# Nanobody design against ribosomal protein uL22

The target was bacterial large ribosomal subunit protein uL22.

Target sequence: MEAKAKFTYIRQSPRKLRLVVDLVRGKGVQEALDCLKFQRKVGAVDVSKLIRSAVANALQKGGARADRLFVKTIMVDQAAIMKRFMPRAKGSASSIQKKLSHMTVVLDERI

Starting nanobody, numbered sequentially along the chain: QVQLQESGGGLVQPGGSLRLSCAASGTISRNDNMGWYRQAPGKERELVASIFKFDIAVYAESVEGRFTISRDNVKNTLYLQMNSLKPEDTAMYYCRDDYSESWGQGTQVTVSS

Structure prediction before any mutation:
Amino acid sequence: MEAKAKFTYIRQSPRKLRLVVDLVRGKGVQEALDCLKFQRKVGAVDVSKLIRSAVANALQKGGARADRLFVKTIMVDQAAIMKRFMPRAKGSASSIQKKLSHMTVVLDERI
Amino acid sequence: QVQLQESGGGLVQPGGSLRLSCAASGTISRNDNMGWYRQAPGKERELVASIFKFDIAVYAESVEGRFTISRDNVKNTLYLQMNSLKPEDTAMYYCRDDYSESWGQGTQVTVSS
């Protein structure tokens, strides 16, 4: 049984989020949530919320056992980049780019 | 081999609060995952809240911010504090122990004027 969650347009860079998702990929849900609770990296809260959303989806009808759930797939994609145009003297321009992220998690049950 | 007994349900006005309790007895091997589920007449049973080790909680979207799951490992009791109750929260509420796959008999919560 697979359960999924996706968060879009997260205001954390894909690079920072990937450092966090690598810590939990393949772990049981309990172990993943424990790891993230004590992690101080900025993206840990977002990854924890994503996993909790997928856990709620998995448990929704009482069919899955929480102790069998694990992080089967978790990935970070770059979302659209927001550019700000800042005119400058002598024809130069500068832009500030803010990378946004999409995250997707798939949980499954181990036998 | 885990026996679960819910209590604390009742009739309450919209906006009111209730605190549900679930006493666990029998062979309790661990305080891993426990949860609250609910079932309204004619609907499927649905998750309300689940609690993991270190009191890490997961909530259904419809109750997040209004309900709080907690437990007392000394008393082997699971709690659900329900605030800002809505008529949509009317249901039979069940306690579940994940490891033993045990369910309680339920306690009725009715939210109506």

Every structure and binding effect described here was predicted by computation, not measured.

## 1. Asp98 to Asn

Changing the binder's CDR3 residue Asp98 to Asn was predicted to impair binding. Aspartate had rested against target Arg65 and Ala66 and hydrogen-bonded to the backbone of Ala66 and Asp67. Asparagine only grazed this stretch. It removed the negative charge beside target Asp67, but the lost hydrogen bonds probably mattered more.

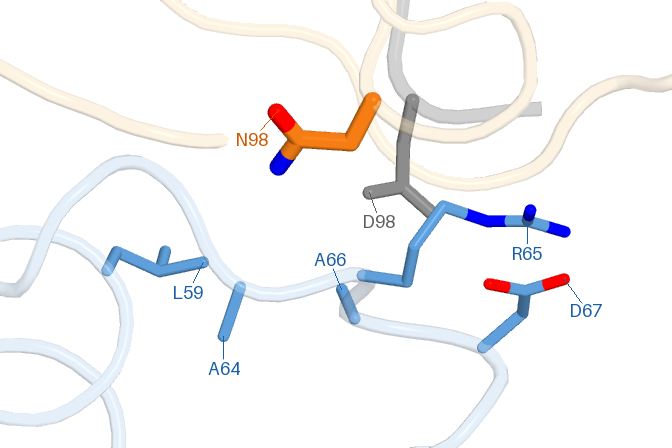
Asp98 to Asn near target Arg65, Ala66 and Asp67, with the old side chain gray, the new one orange and target residues blue. Each close-up shows one of several predicted models, with close polar atoms joined by dashes; only those that persist from model to model count as bonds in the text.

## 2. Val58 to Leu

With Val58 changed to Leu in CDR2, predicted binding was much weaker. Both side chains lay against the target helix at Arg52, Val55 and Ala56. Elsewhere, binder Phe52 lost its contact with target Val29, and binder Asp98 its packing against target Ala66. The longer leucine may have nudged the nanobody out of a close fit.

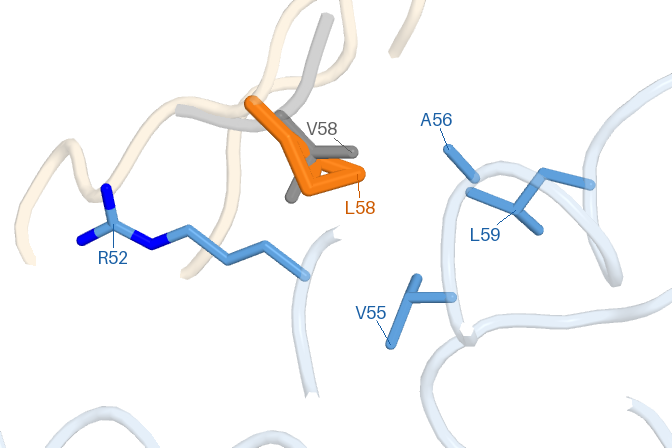
Val58 to Leu beside target Arg52, Val55, Ala56 and Leu59.

## 3. Arg96 to Thr and Tyr99 to Asp

Two CDR3 edits, Arg96 to Thr and Tyr99 to Asp, were together predicted to be severely damaging. Arginine had only brushed target Gly62 and Ala64, and tyrosine had been similarly peripheral to target Arg65 and Asp67. The variant could not be placed reliably on the target. Those faint contacts did not explain so large a loss.

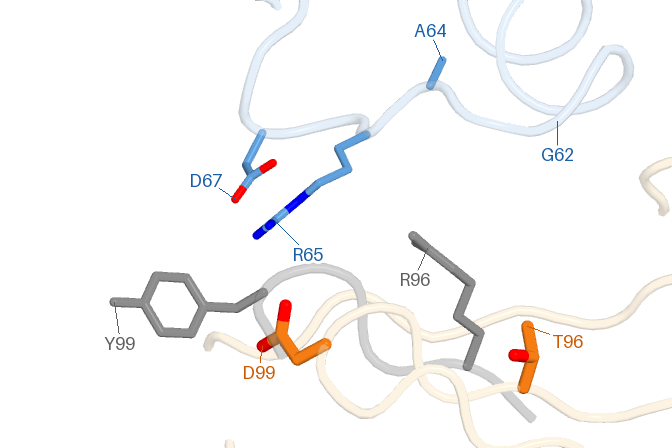
Arg96 to Thr and Tyr99 to Asp, with target Gly62, Ala64, Arg65 and Asp67.

## 4. Asp98 to Leu and Tyr99 to Phe

Combining Asp98 to Leu with Tyr99 to Phe made the nanobody far less likely to bind, by the model. No dependable bound arrangement emerged. Leucine could not supply aspartate's hydrogen bonds to the target backbone, a plausible cause given variant 1, but the removal of the tyrosine hydroxyl may also have contributed.

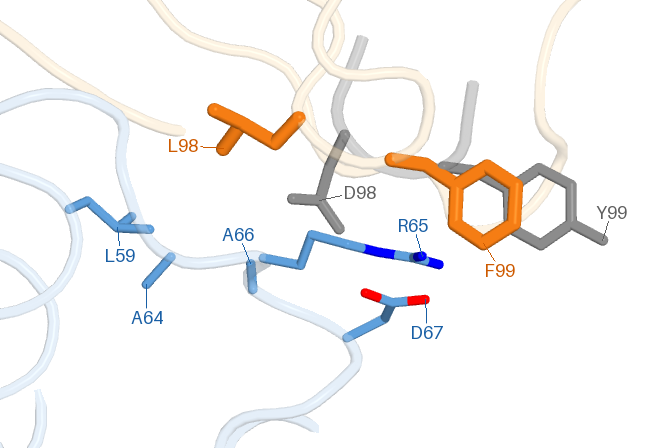
Asp98 to Leu and Tyr99 to Phe near target Arg65, Ala66 and Asp67.

## 5. Arg96 to Ser

The single edit Arg96 to Ser was predicted to be strongly deleterious. The nanobody's position on the target became uncertain, although arginine had made only glancing contact with target Gly62 and Ala64. Its long, positive side chain, at the base of CDR3, may have served to organize that loop.

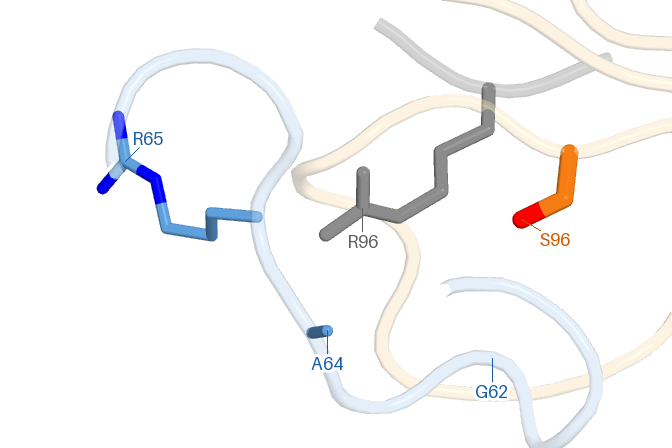
Arg96 to Ser near target Gly62, Ala64 and Arg65.

## 6. Phe52 to Tyr

Predicted binding was weaker after the CDR2 edit Phe52 to Tyr. Phenylalanine had filled a largely nonpolar patch formed by target Val29, Gln30, Val55 and Ala66. Tyrosine kept those contacts, reached target Leu33 and hydrogen-bonded to the Ala66 backbone. The added contacts did not account for the loss; burying a hydroxyl here may have cost more than the bond returned.

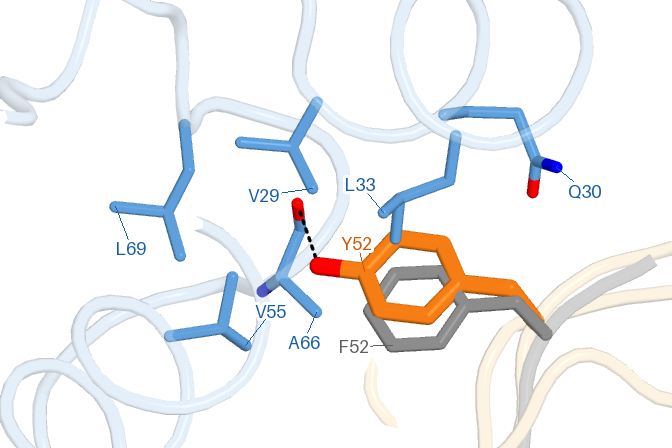
Phe52 to Tyr among target Val29, Gln30, Leu33, Val55 and Ala66.

## 7. Tyr99 to Asp

On its own, Tyr99 to Asp was predicted to impair binding. Where tyrosine had made little contact, aspartate formed a salt bridge with target Arg65, but it also sat near the negative target Asp67. Other contacts shifted: binder Asn33 traded target Ala66 for a hydrogen bond to Gln30, while binder Phe52 lost Val29 and binder Lys53 lost its bond to Gln30. Repulsion and rearrangement may have outweighed the salt bridge. The milder loss than in variant 3 suggested that Thr96 had added to the damage there.

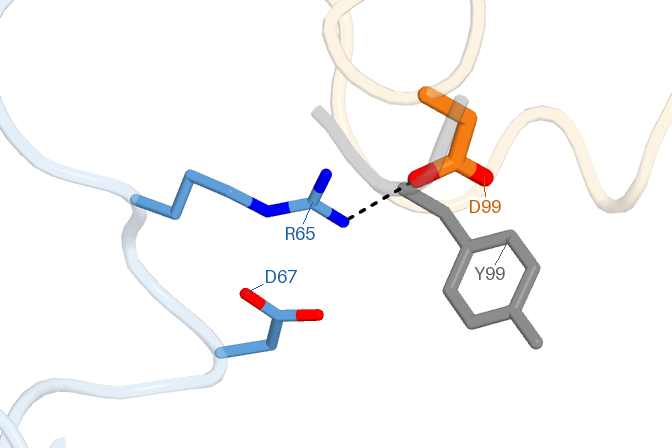
Tyr99 to Asp beside target Arg65 and Asp67.

## 8. Ser50 to Arg and Phe52 to Tyr

Pairing Ser50 to Arg with Phe52 to Tyr, both in CDR2, was predicted to be highly damaging. No trustworthy complex was obtained. Serine had sat just within reach of target Leu59, where a bulky, charged arginine might fit poorly. Tyr52 alone had been less harmful, so Arg50 probably worsened matters, at least in this combination.

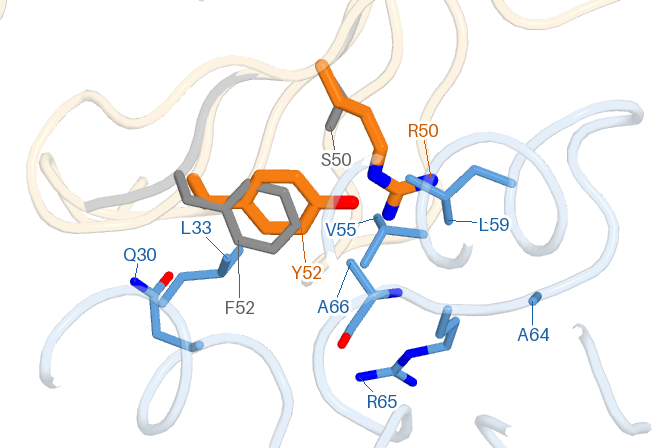
Ser50 to Arg and Phe52 to Tyr, laid onto the parent sequence's pose, near target Val55, Leu59 and Ala66.

## 9. Ile56 to Leu

Replacing Ile56 with Leu in CDR2 left predicted binding much weaker. Isoleucine had lain against target Leu33, Asp34 and Lys37 on one helix, whereas leucine no longer reached Lys37. Binder Phe54 also lost its backbone hydrogen bond to Lys37, and binder Glu101 its salt bridge with target Arg65. The two side chains are isomers, so the position of the branch probably mattered.

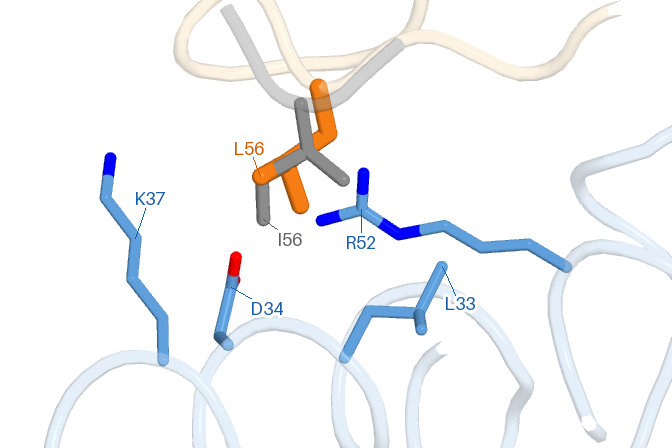
Ile56 to Leu against target Leu33, Asp34 and Lys37.

## 10. Arg96 to Asn

Arg96 to Asn was predicted to impair binding severely. As with serine, the model found no convincing placement for the nanobody. Neither short, neutral side chain could stand in for arginine, again suggesting a role beyond its slight contact with the target loop.

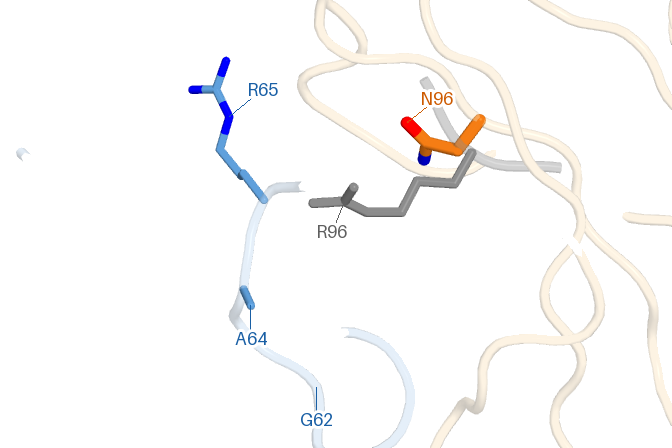
Arg96 to Asn near target Gly62, Ala64 and Arg65.

## 11. Ala57 to Pro

The CDR2 edit Ala57 to Pro was predicted to be beneficial. Both residues merely skimmed target Arg52, but binder Phe52 gained a contact with target Leu33. Proline restricts the backbone and may have steadied the neighboring Ile56 and Val58 against the target helices. This variant became the parent sequence.

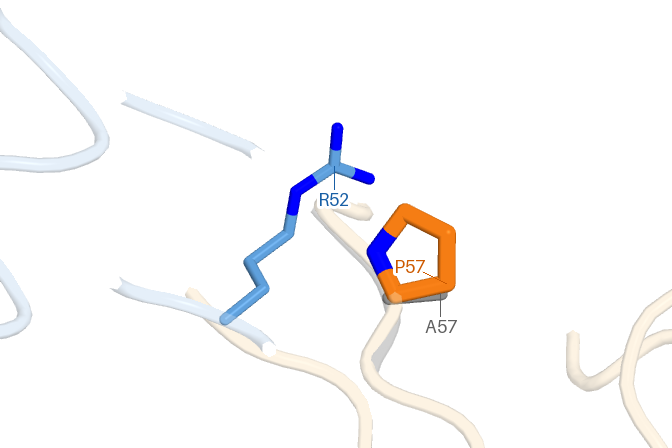
Ala57 to Pro beside target Arg52.

## 12. Asn31 to Val and Phe52 to Gln

With Asn31 changed to Val and Phe52 to Gln, the nanobody was much less likely to bind, by the model. Its placement became unreliable. Asn31, in CDR1, had had no lasting target contact, while Phe52 had nestled among target Val29, Gln30, Leu33, Val55 and Ala66. A polar amide in that patch was the likelier culprit, though neither edit was tested alone. The parent sequence kept Pro57 as its only edit.

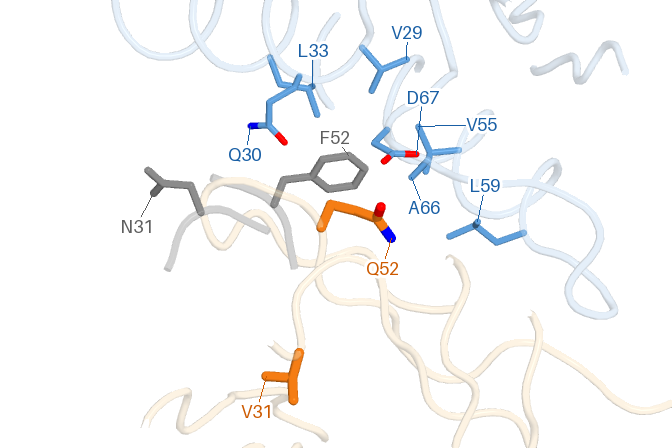
Asn31 to Val and Phe52 to Gln, with target Val29, Gln30, Leu33, Val55 and Ala66.

## 13. Pro57 to Leu

Changing Pro57 to Leu was predicted to be strongly deleterious. Leucine made a backbone hydrogen bond to target Arg52, which proline had only skimmed. However, binder Phe52 moved from target Val29 and Leu33 toward Leu59, and binder Asn33 lost target Ala66. The edit seemed to act indirectly, by changing how nearby side chains sat.

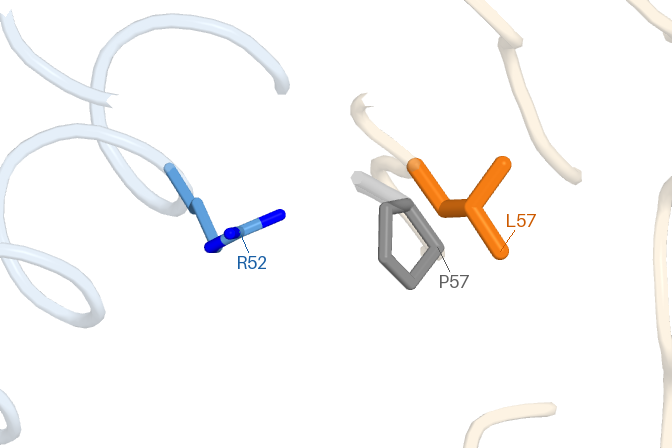
Pro57 to Leu beside target Arg52.

## 14. Phe52 to Ile and Pro57 to Arg

Phe52 to Ile together with Pro57 to Arg was predicted to be neutral. The smaller isoleucine retained only target Gln30 and Ala66, and Arg57 made a backbone hydrogen bond to target Arg52. Binder Asn33 and Phe54 both gained contact with target Gln30 while losing other partners. Gains and losses may have balanced, but the edits' separate effects were unknown. The parent sequence was retained.

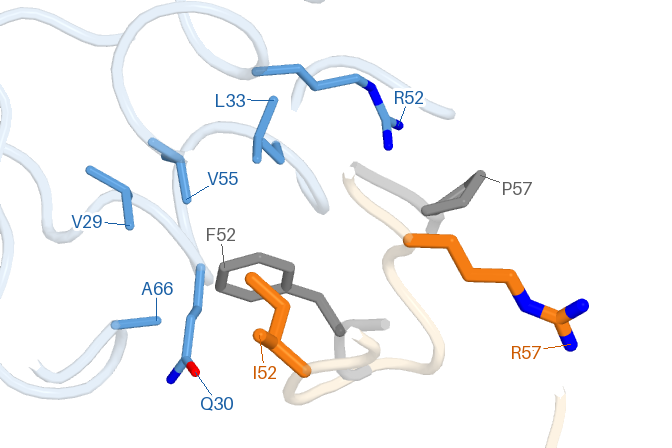
Phe52 to Ile and Pro57 to Arg, with target Val29, Gln30, Leu33, Arg52, Val55 and Ala66.

## 15. Arg96 to Leu and Tyr99 to Ser

Predicted binding became far weaker with Arg96 to Leu and Tyr99 to Ser. Leucine lost arginine's light contact with target Gly62, Ala64 and Arg65, while serine, like tyrosine, stayed at the edge of Arg65 and Asp67. These small changes explained little. The result matched the other replacements of Arg96, although Ser99 could have shared the blame.

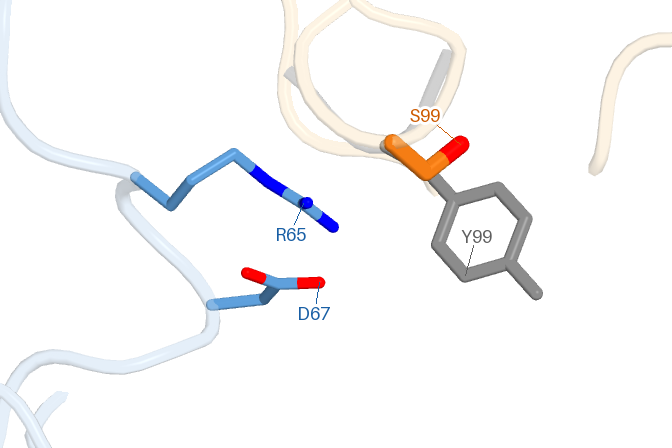
Tyr99 to Ser near target Arg65 and Asp67.

## 16. Asn33 to Ile

In CDR1, Asn33 to Ile was predicted to improve binding. Asparagine had leaned on target Ala66; isoleucine covered both Ala66 and Asp67, and binder Asn31 gained a hydrogen bond to Asp67. A branched, nonpolar side chain probably suited the alanine's methyl group better than an amide did. The parent sequence now carried Ile33 and Pro57.

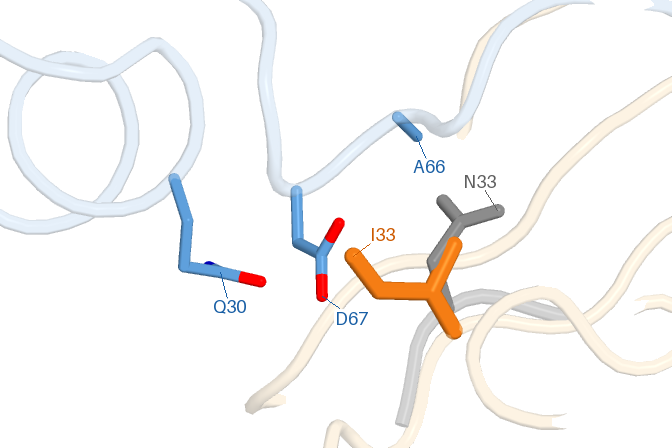
Asn33 to Ile near target Gln30, Ala66 and Asp67.

## 17. Ser29 to Phe and Phe54 to Arg

Together, Ser29 to Phe in CDR1 and Phe54 to Arg in CDR2 were predicted to be advantageous. Neither residue at binder position 29 made sustained target contact. Phe54 had rested on target Asp34, with a backbone hydrogen bond to Lys37; arginine gave up that bond, stayed against Asp34 and formed a salt bridge with it. Binder Asn31, Phe52 and Ile56 lost contact with target Asp67, Leu33 and Lys37, respectively. The charge pairing was a plausible source of the gain, but it was not isolated from Phe29. Both edits were kept.

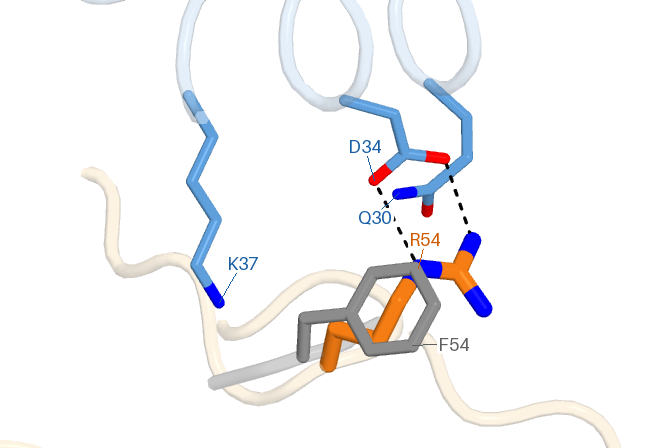
Phe54 to Arg beside target Gln30, Asp34 and Lys37.

## The final design and what the target favored

Variant 17 was the best overall, carrying Ser29 to Phe, Asn33 to Ile, Phe54 to Arg and Ala57 to Pro. Its predicted binding was much stronger than the starting nanobody's, and its interface was modelled with confidence.

Final sequence: QVQLQESGGGLVQPGGSLRLSCAASGTIFRNDIMGWYRQAPGKERELVASIFKRDIPVYAESVEGRFTISRDNVKNTLYLQMNSLKPEDTAMYYCRDDYSESWGQGTQVTVSS

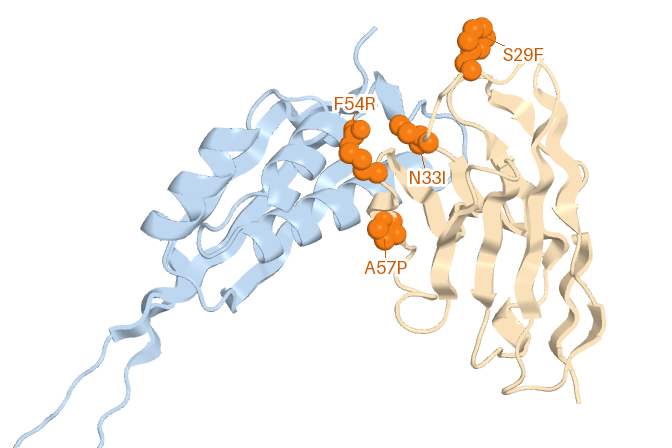
The final complex, with the target pale blue, the binder pale orange and the side chains that differ from the start as orange spheres.

The predictions favored closely fitted nonpolar side chains against the target helices: binder Phe52 against Val29 and Val55, Ile56 against Leu33, Val58 against Val55 and Ala56, and Ile33 against Ala66. Proline was favored at binder position 57, possibly for its rigidity.

Among charged residues, they favored binder Asp98 for its hydrogen bonds to the target backbone at Ala66 and Asp67, and Arg96 despite its sparse contacts. Arg54 opposite target Asp34 was favored in combination with Phe29. In the final model, binder Asp98 and Glu101 both formed salt bridges with target Arg65. Binder framework residues Tyr37, Glu44, Leu47 and Trp103 engaged the target from Ala56 to Gly62, though none of them, nor Glu101, was varied.

The predictions argued against leucine at binder positions 56, 57 or 58, polar groups at 52, a neutral residue at 96 or 98, and aspartate at 99 beside target Asp67. An added hydrogen bond or salt bridge was not enough to improve predicted binding in several variants where the surrounding packing shifted.